Client: Which surface of the target does the binder cover?

Consultant: A patch of helices, strands and loops on a HIT family hydrolase from the PVC group. Every structure and effect discussed here is a computed prediction, untested by experiment.

Client: The target sequence is: MKNLWAPWRIAYIQEHSKETGCFLCNAFQDNQDEKHHIVARGKECFCILNKYPYSSGHLMVAPNRHKPDISDLTEHEMLEIMKLTRSMKDLLTTIMKPEGFNLGVNLGKSAGAGLIGHFHLHIVPRWNGDTNFMPVISEVKVIPQSLEDLYKEFKKHI

The starting design, a 76-residue minibinder, is: GILEEAAELIREKAKENSEKIFELMEELAEKYKDDPEMRERIAEEVMEAMREFERNDSDPWLTLSFQDTLQELGLI

Here is the predicted structure of the unmutated complex.
């Protein structure tokens, strides 16, 4: 029985992915950017929409190589990741006019990097009042369709 | 069982128990690698526990870590 104090349900994708391994590597190597919502590719890094966003417009910037730790990145990769992050943050500002951002990474097993860990920097746009909830629609709305609309909007400006 | 243990650890002490919770998620993902219904339930229970944690403590980085882990394990 659901608690009356829980205002919404976590959205759940109806189709389970059977892909194994690193989801960032799989998206990068598949070379189908519209399918995977890769909004930009640099020489050594790329930016992808998070399929399970913390907030609308949640992006991730990752090196092309499967490396778990910031210590594994070359100086060129570090620079390119930060440059792409800056560009995407500016693009988010133009498209969605967030009131702020959370930028950061999780490293190590206690932060969920796991055995498959692939370094990625989260870009999370924020609005006042967007507090402690994720958009959650189970069985009633299609989250992938919302992602497709966002992807198309980003591609208009890239 | 293990799934209920993981969900309770998230709700009560997710930050202090994160490594243990991730290990339990890995065990569950392997144990039920050929069971789509159970994998769906694992994802739902973890996500519900995460929402309850967020309402109480609001730690976006820990929340993102659990979502990243679910995705890397192929549970979502």
């Amino acid at each position: 029985m659901k608690n009356l104090w829980a205002p919404w349900r976590i959205a759940y994708i109806q189709e389970h992915s059977k892909e194994t391994g690193c989801f960032l590597c799989n998206a990068f190597q598949d070379n189908q950017d519209e399918k995977h919502h890769i909004v930009a590719r640099g020489k050594e890094c790329f930016c992808i929409l998070n399929k399970y966003p913390y907030s609308s417009g949640h992006l991730m910037v990752a090196p092309n190589r499967h490396k778990p730790d910031i210590s594994d990145l070359t100086e060129h990769e570090m620079l390119e990741i930060m440059k792409l992050t800056r560009s995407m943050k500016d693009l988010l500002t133009t498209i969605m006019k967030p009131e702020g951002f959370n930028l950061g990474v999780n490293l190590g097993k206690s932060a969920g990097a796991g055995l498959i860990g692939h370094f990625h920097l989260h870009i999370v746009p924020r609005w006042n009042g967007d507090t402690n909830f994720m958009p959650v629609i189970s069985e009633v709305k299609v989250i992938p369709q919302s992602l497709e609309d966002l992807y198309k909007e980003f591609k208009k400006h890239i | 069982g293990i799934l209920e243990e993981a969900a309770e650890l998230i709700r009560e002490k997710a930050k202090e128990n994160s490594e243990k919770i991730f290990e339990l998620m890995e065990e569950l993902a392997e144990k039920y690698k050929d069971d789509p219904e159970m994998r769906e339930r694992i994802a739902e229970e973890v996500m519900e526990a995460m929402r309850e944690f967020e309402r109480n403590d609001s730690d976006p980085w820990l929340t993102l870590s659990f979502q990243d882990t679910l995705q890397e394990l192929g549970l979502i």

Each step mutates the best design so far and is compared with it. What does p.Gly74Asp do?

Consultant: Predicted binding stays about the same. This puts a charge in the binder's terminal loop, but neither the start nor the variant has a reliable placement on the target. The start is kept.

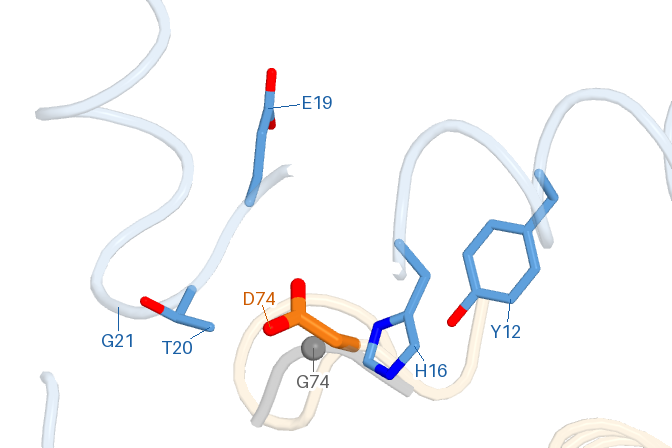
Binder p.Gly74Asp by target Glu19, Thr20 and Gly21, with the old side chain gray, the new one orange and target residues blue. Here and below, any dashes link polar atoms that lie close in one sampled model; the description keeps to bonds found in a majority of the models.

Client: And p.Phe22His, in helix 2?

Consultant: It has little predicted effect on binding. The ring becomes smaller and more polar, the placement remains uncertain, and the mutation is dropped.

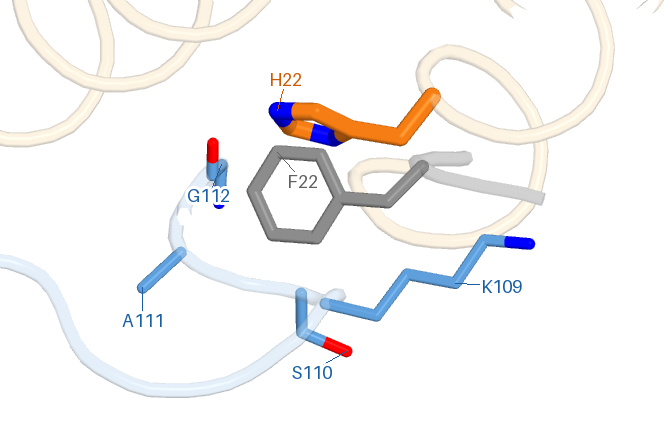
Binder p.Phe22His with target Lys109, Ser110, Ala111 and Gly112.

Client: What about p.Phe22Ile, p.Glu26Leu and p.Glu72Ser together?

Consultant: Modelled binding is essentially unchanged, although contacts emerge. Binder Ile22 and Leu26 meet target Leu115; Leu26 also touches target Tyr12, Ile13 and His16, with a backbone hydrogen bond to Tyr12. In helix 4, binder Ser72 rests against target Ile116. These contacts bring no clear gain, so the start stays.

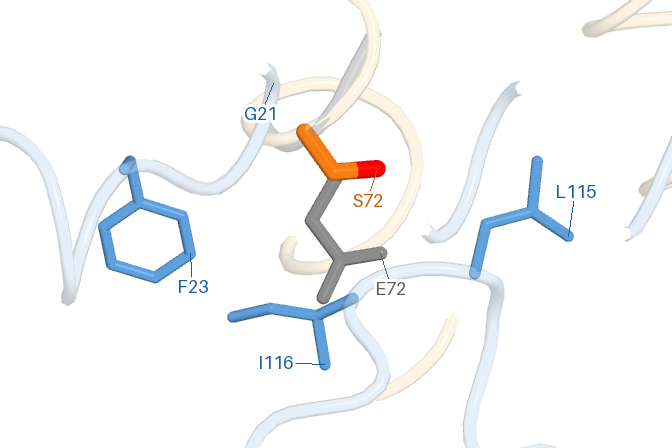
Binder p.Glu72Ser with target Phe23, Leu115 and Ile116, the old binder overlaid on the new pose.

Client: In helix 3, how do p.Glu40Arg, p.Met47Phe and p.Arg51Tyr fare?

Consultant: They leave predicted binding roughly where it is. A charge reversal and two aromatic rings fail to settle the binder on the target, and none is retained.

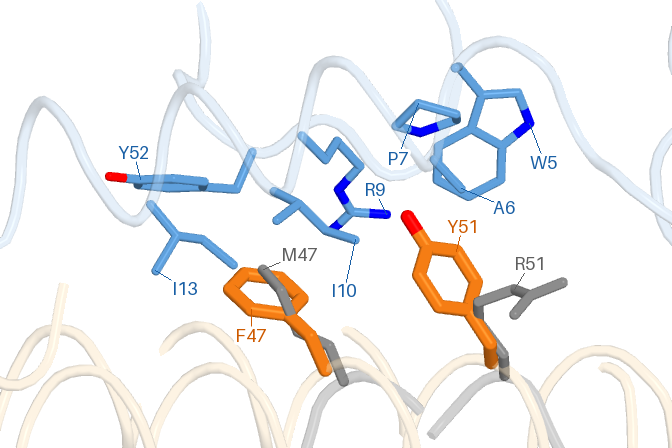
Binder p.Arg51Tyr and p.Met47Phe with target Trp5, Arg9 and Tyr52.

Client: Next come p.Glu54Met, p.Pro60Lys and p.Gln67Glu.

Consultant: This set is predicted to impair binding and is discarded. It rearranges charges on helices 3 and 4, but without a dependable pose, contacts cannot explain the loss.

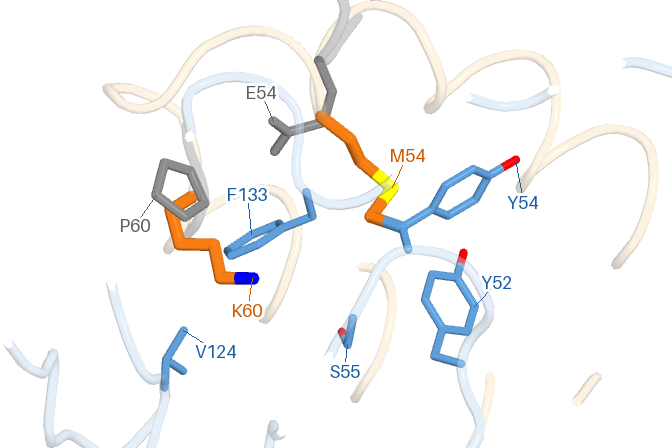
Binder p.Glu54Met and p.Pro60Lys with target Tyr52, Tyr54 and Val124, the old binder overlaid on the new pose.

Client: What does p.Asp68Tyr do alone?

Consultant: It is predicted to impair binding, so Asp68 stays. This helix 4 position may prefer a small acid to a bulky ring, though neither version is placed well enough to show why.

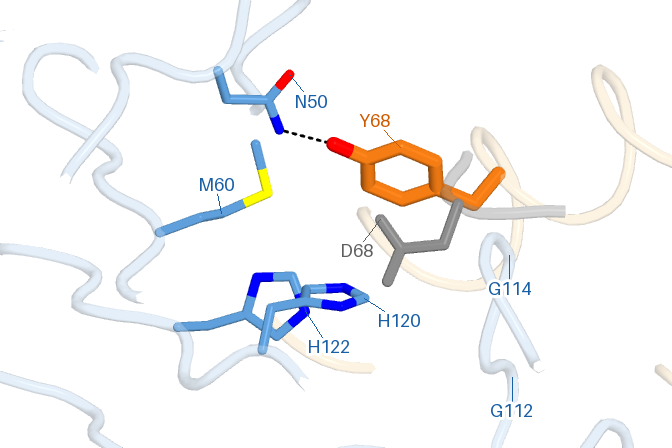
Binder p.Asp68Tyr with target Gly114, His120 and His122.

Client: And p.Ser18Ala, p.Phe22Thr and p.Leu75Tyr?

Consultant: The combination is expected to impair binding and is set aside. It alters helix 2 and the terminal loop together, with no trustworthy contacts to assign the blame.

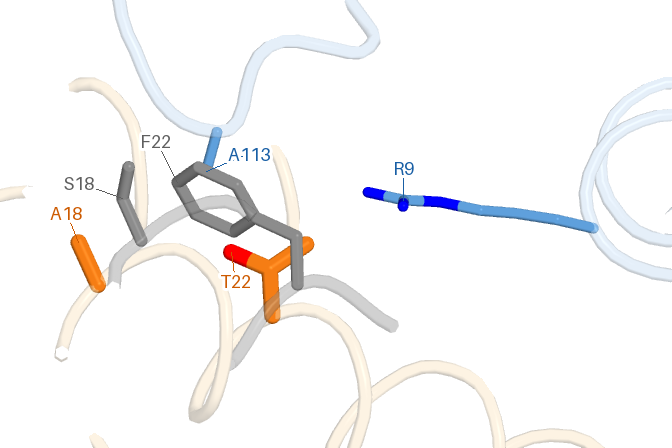
Binder p.Phe22Thr and p.Ser18Ala with target Arg9 and Ala113, the old binder overlaid on the new pose.

Client: How about p.Glu19Arg, p.Phe22Asp and p.Arg51Lys?

Consultant: These too are predicted to impair binding. Helix 2 has one charge reversed and a hydrophobic ring replaced by an acid, but the unresolved pose leaves the cause open. The start remains the best design so far.

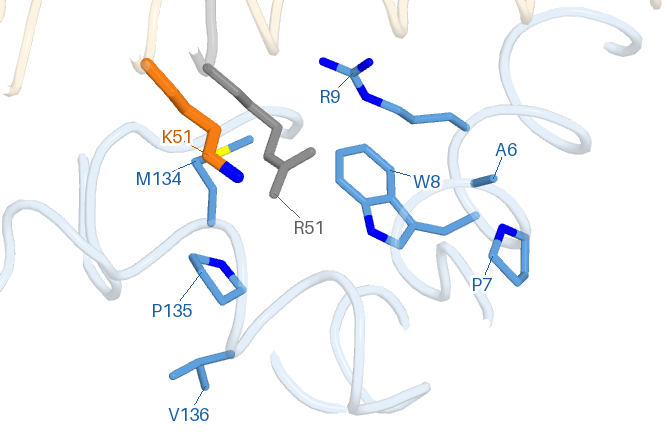
Binder p.Arg51Lys with target Trp8, Arg9 and Met134.

Client: What follows from p.Ser18Val, p.Met47Phe and p.Leu64Val?

Consultant: Hardly any change in computed binding. Reshaping side chains on helices 2, 3 and 4 still yields no definite placement, and nothing carries forward.

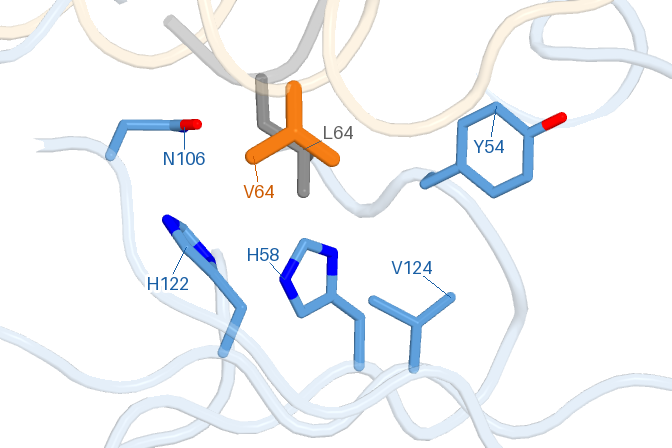
Binder p.Leu64Val with target Tyr54, His58 and His122.

Client: And p.Glu44Tyr?

Consultant: Binding is predicted to stay level. The new ring on helix 3 lies against target Trp5, but that aromatic pairing is apparently not enough, and it is not kept.

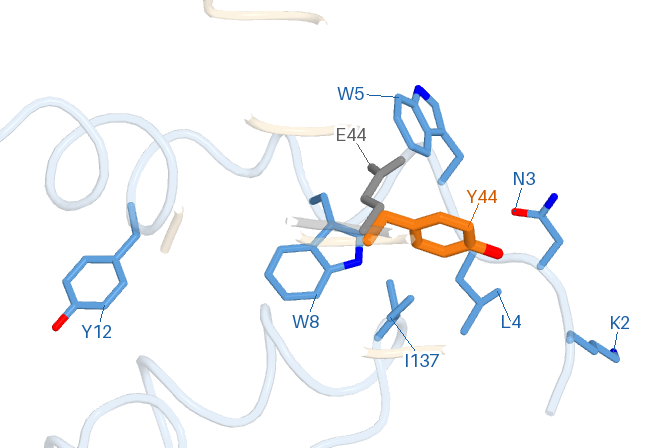
Binder p.Glu44Tyr with target Trp5, Trp8 and Tyr12.

Client: What happens with p.Pro60Ile?

Consultant: This mutation is predicted to improve binding. The proline version has no settled pose, whereas binder Ile60, in helix 4, nestles against target Tyr54, Asn102 and Val124. A branched hydrophobic side chain plausibly fills this patch better, and removing proline may also alter the local backbone. This becomes the best design so far.

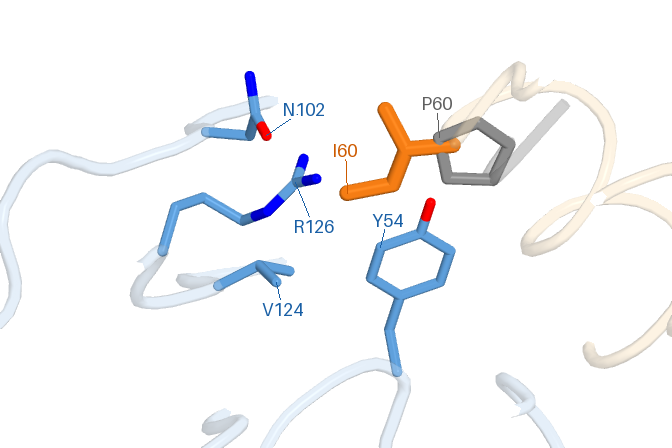
Binder p.Pro60Ile with target Tyr54, Asn102 and Val124.

Client: On that background, what about p.Glu26Asp, p.Ala43Phe and p.Glu72Leu?

Consultant: They are predicted to impair binding severely and are dropped. Beforehand, binder Glu26 has no stable partner, Ala43 touches target Trp8, and Glu72 grazes target Ile116 and Gly117. Afterwards the pose is unreliable. Phenylalanine may be too large beside Trp8, but no variant isolates it.

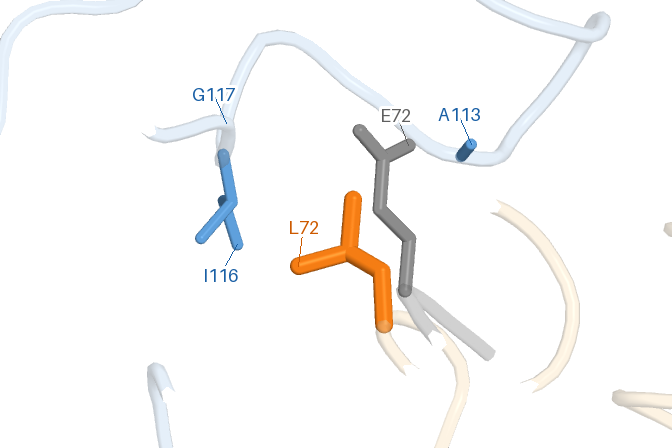
Binder p.Glu72Leu with target Ile116 and Gly117, the variant overlaid on the earlier design's pose.

Client: And p.Glu40Asp?

Consultant: Predicted binding holds about steady. Binder Glu40 lies against target Arg9 and forms a salt bridge with it; with the shorter Asp40, the pose shifts and the bridge goes to target Lys18. One ion pair seems to substitute for another, and Glu40 is retained.

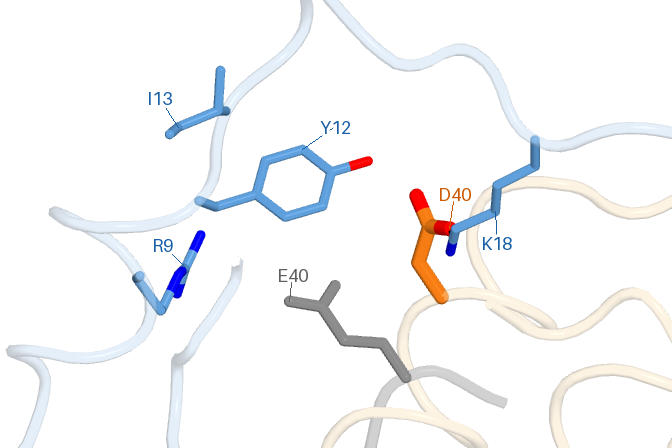
Binder p.Glu40Asp with target Arg9 and Lys18.

Client: How do p.Glu52Phe, p.Ile60Val and p.Asp68Gln turn out?

Consultant: The trio is expected to impair binding sharply. Binder Glu52 has no lasting contact to lose, but Ile60 covers target Tyr54, Asn102 and Val124, and Asp68 hydrogen-bonds to target His120 and His122. The variant has no credible placement. Shortening the isoleucine or neutralizing the acid could each contribute, and all three mutations are rejected.

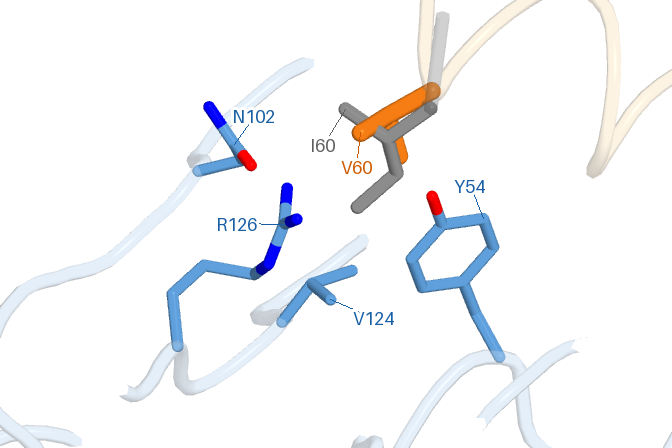
Binder p.Ile60Val with target Tyr54, Asn102 and Val124.

Client: What about p.Arg51Phe, p.Thr63Phe and p.Glu72Tyr?

Consultant: Together they are predicted to improve binding. The pose shifts, and binder position 51 trades target Ile137 for Trp5 and Met134. Binder Phe63 keeps the threonine's contact with target Tyr54 and adds Met134. Where Glu72 only skims the surface, binder Tyr72 lies against target Gly21, Cys22, Leu115 and Ile116, with a backbone-to-backbone hydrogen bond to Gly21 and another bond to the Leu115 backbone.

Elsewhere, binder Ser18 gains a hydrogen bond to the target's Ser110 backbone, binder Phe22 reaches target Ala111, and binder Gln67 meets target Tyr52, while binder Asp68 loses its bond to target His122. The rings probably bury more nonpolar surface, though the credit is shared. All three carry forward.

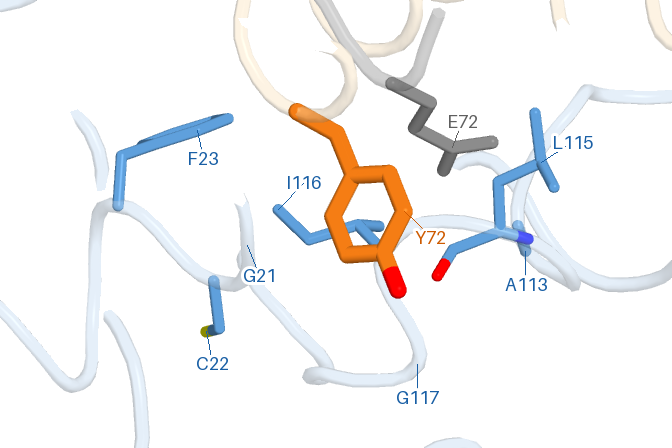
Binder p.Glu72Tyr with target Gly21, Cys22, Leu115 and Ile116.

Client: And p.Ser18Pro, p.Phe22Val and p.Gln67Ile?

Consultant: These are predicted to improve binding, and they join the best design so far. Binder Pro18 gives up the serine's hydrogen bond and sits against target Gly112. Binder position 22 moves from target Ala111 and Gly112 to Leu115. Binder Ile67 contacts target Trp8, replacing the glutamine's contact with target Tyr52 and its bond to that backbone.

Binder Ser65 now touches target Gly112 and hydrogen-bonds to the backbones of Gly112 and Ala113, while binder Tyr72 loses its bond to target Leu115. A smaller residue at 22 may let this target loop approach helix 4, but the mutations' separate effects are unknown.

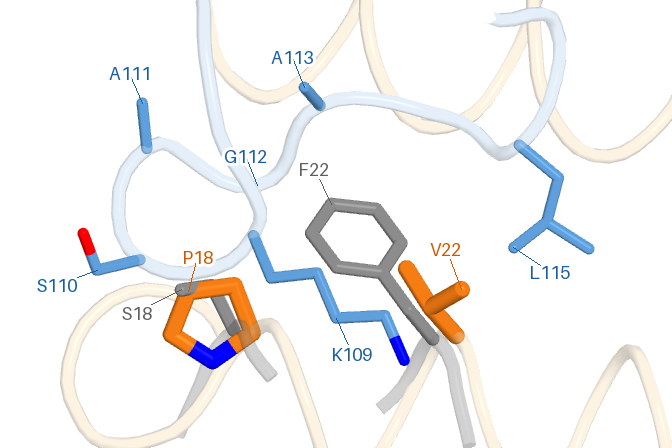
Binder p.Phe22Val and p.Ser18Pro with target Ser110, Gly112 and Leu115.

Client: What do p.Glu40Phe, p.Trp61Arg and p.Gly74Ile do?

Consultant: They are predicted to impair binding greatly and are not adopted. Binder Glu40 by now has no steady partner, and Gly74 just brushes target Lys18, Glu19 and Thr20. Binder Trp61, however, spreads over target Asn102, Leu103, Gly104 and His122, with a backbone hydrogen bond to Asn106. The variant no longer docks convincingly. Replacing that broad ring with a flexible, charged side chain is the likeliest cause, though an unproven one.

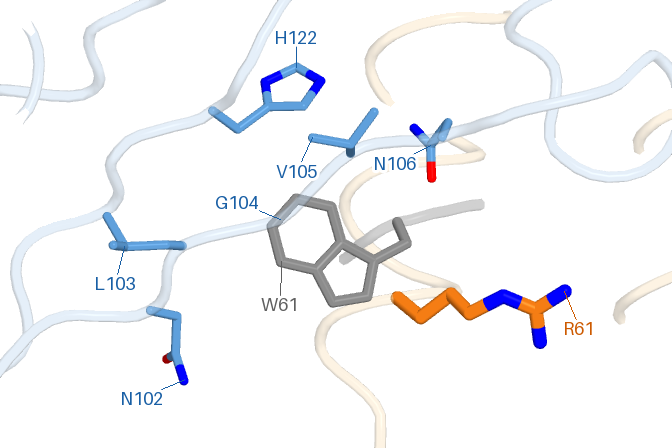
Binder p.Trp61Arg with target Asn102, Gly104 and His122.

Client: Which design is best overall?

Consultant: The one combining p.Ser18Pro, p.Phe22Val, p.Arg51Phe, p.Pro60Ile, p.Thr63Phe, p.Gln67Ile and p.Glu72Tyr. Its predicted binding is far better than the start's, with a confidently modelled interface.

Its sequence is: GILEEAAELIREKAKENPEKIVELMEELAEKYKDDPEMRERIAEEVMEAMFEFERNDSDIWLFLSFIDTLQYLGLI

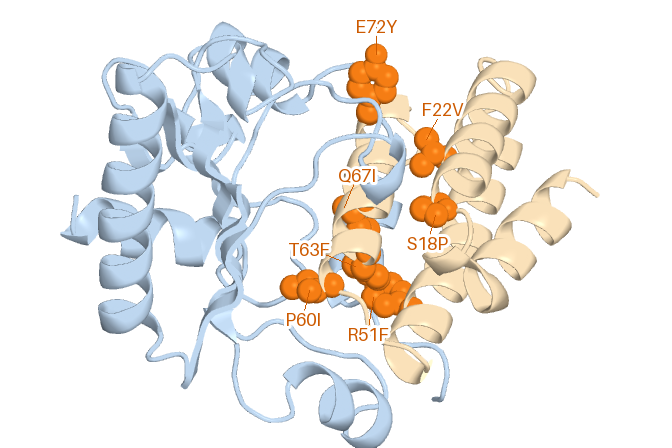
The final complex, target pale blue and binder pale orange, with side chains that differ from the start as orange spheres.

Client: So what does this target want from a binder?

Consultant: The predictions favor a largely hydrophobic face on helix 4. Binder Ile60, the only mutation to help on its own, joins Phe63 and Leu64 around target Tyr54, while binder Trp61 covers the target strand from Asn102 to Gly104. Nonpolar Met47, Phe51 and Ile67 on the binder gather around target Trp8. Binder Val22 and Leu73 meet target Leu115, and aromatic Tyr72 spans target Gly21, Cys22, Leu115 and Ile116.

They also favor polar groups with specific partners: binder Ser65 with the target backbone from Gly112 to Gly114, binder Asp68 with target His120, binder Glu54 with target Tyr54, and binder Glu48 with target Arg9.

They argue against tyrosine at binder position 68, at least in the starting design. More tentatively, because these come in groups, they disfavor lysine or valine at 60, arginine at 61, glutamine at 68, phenylalanine at 43, and threonine or aspartate at 22.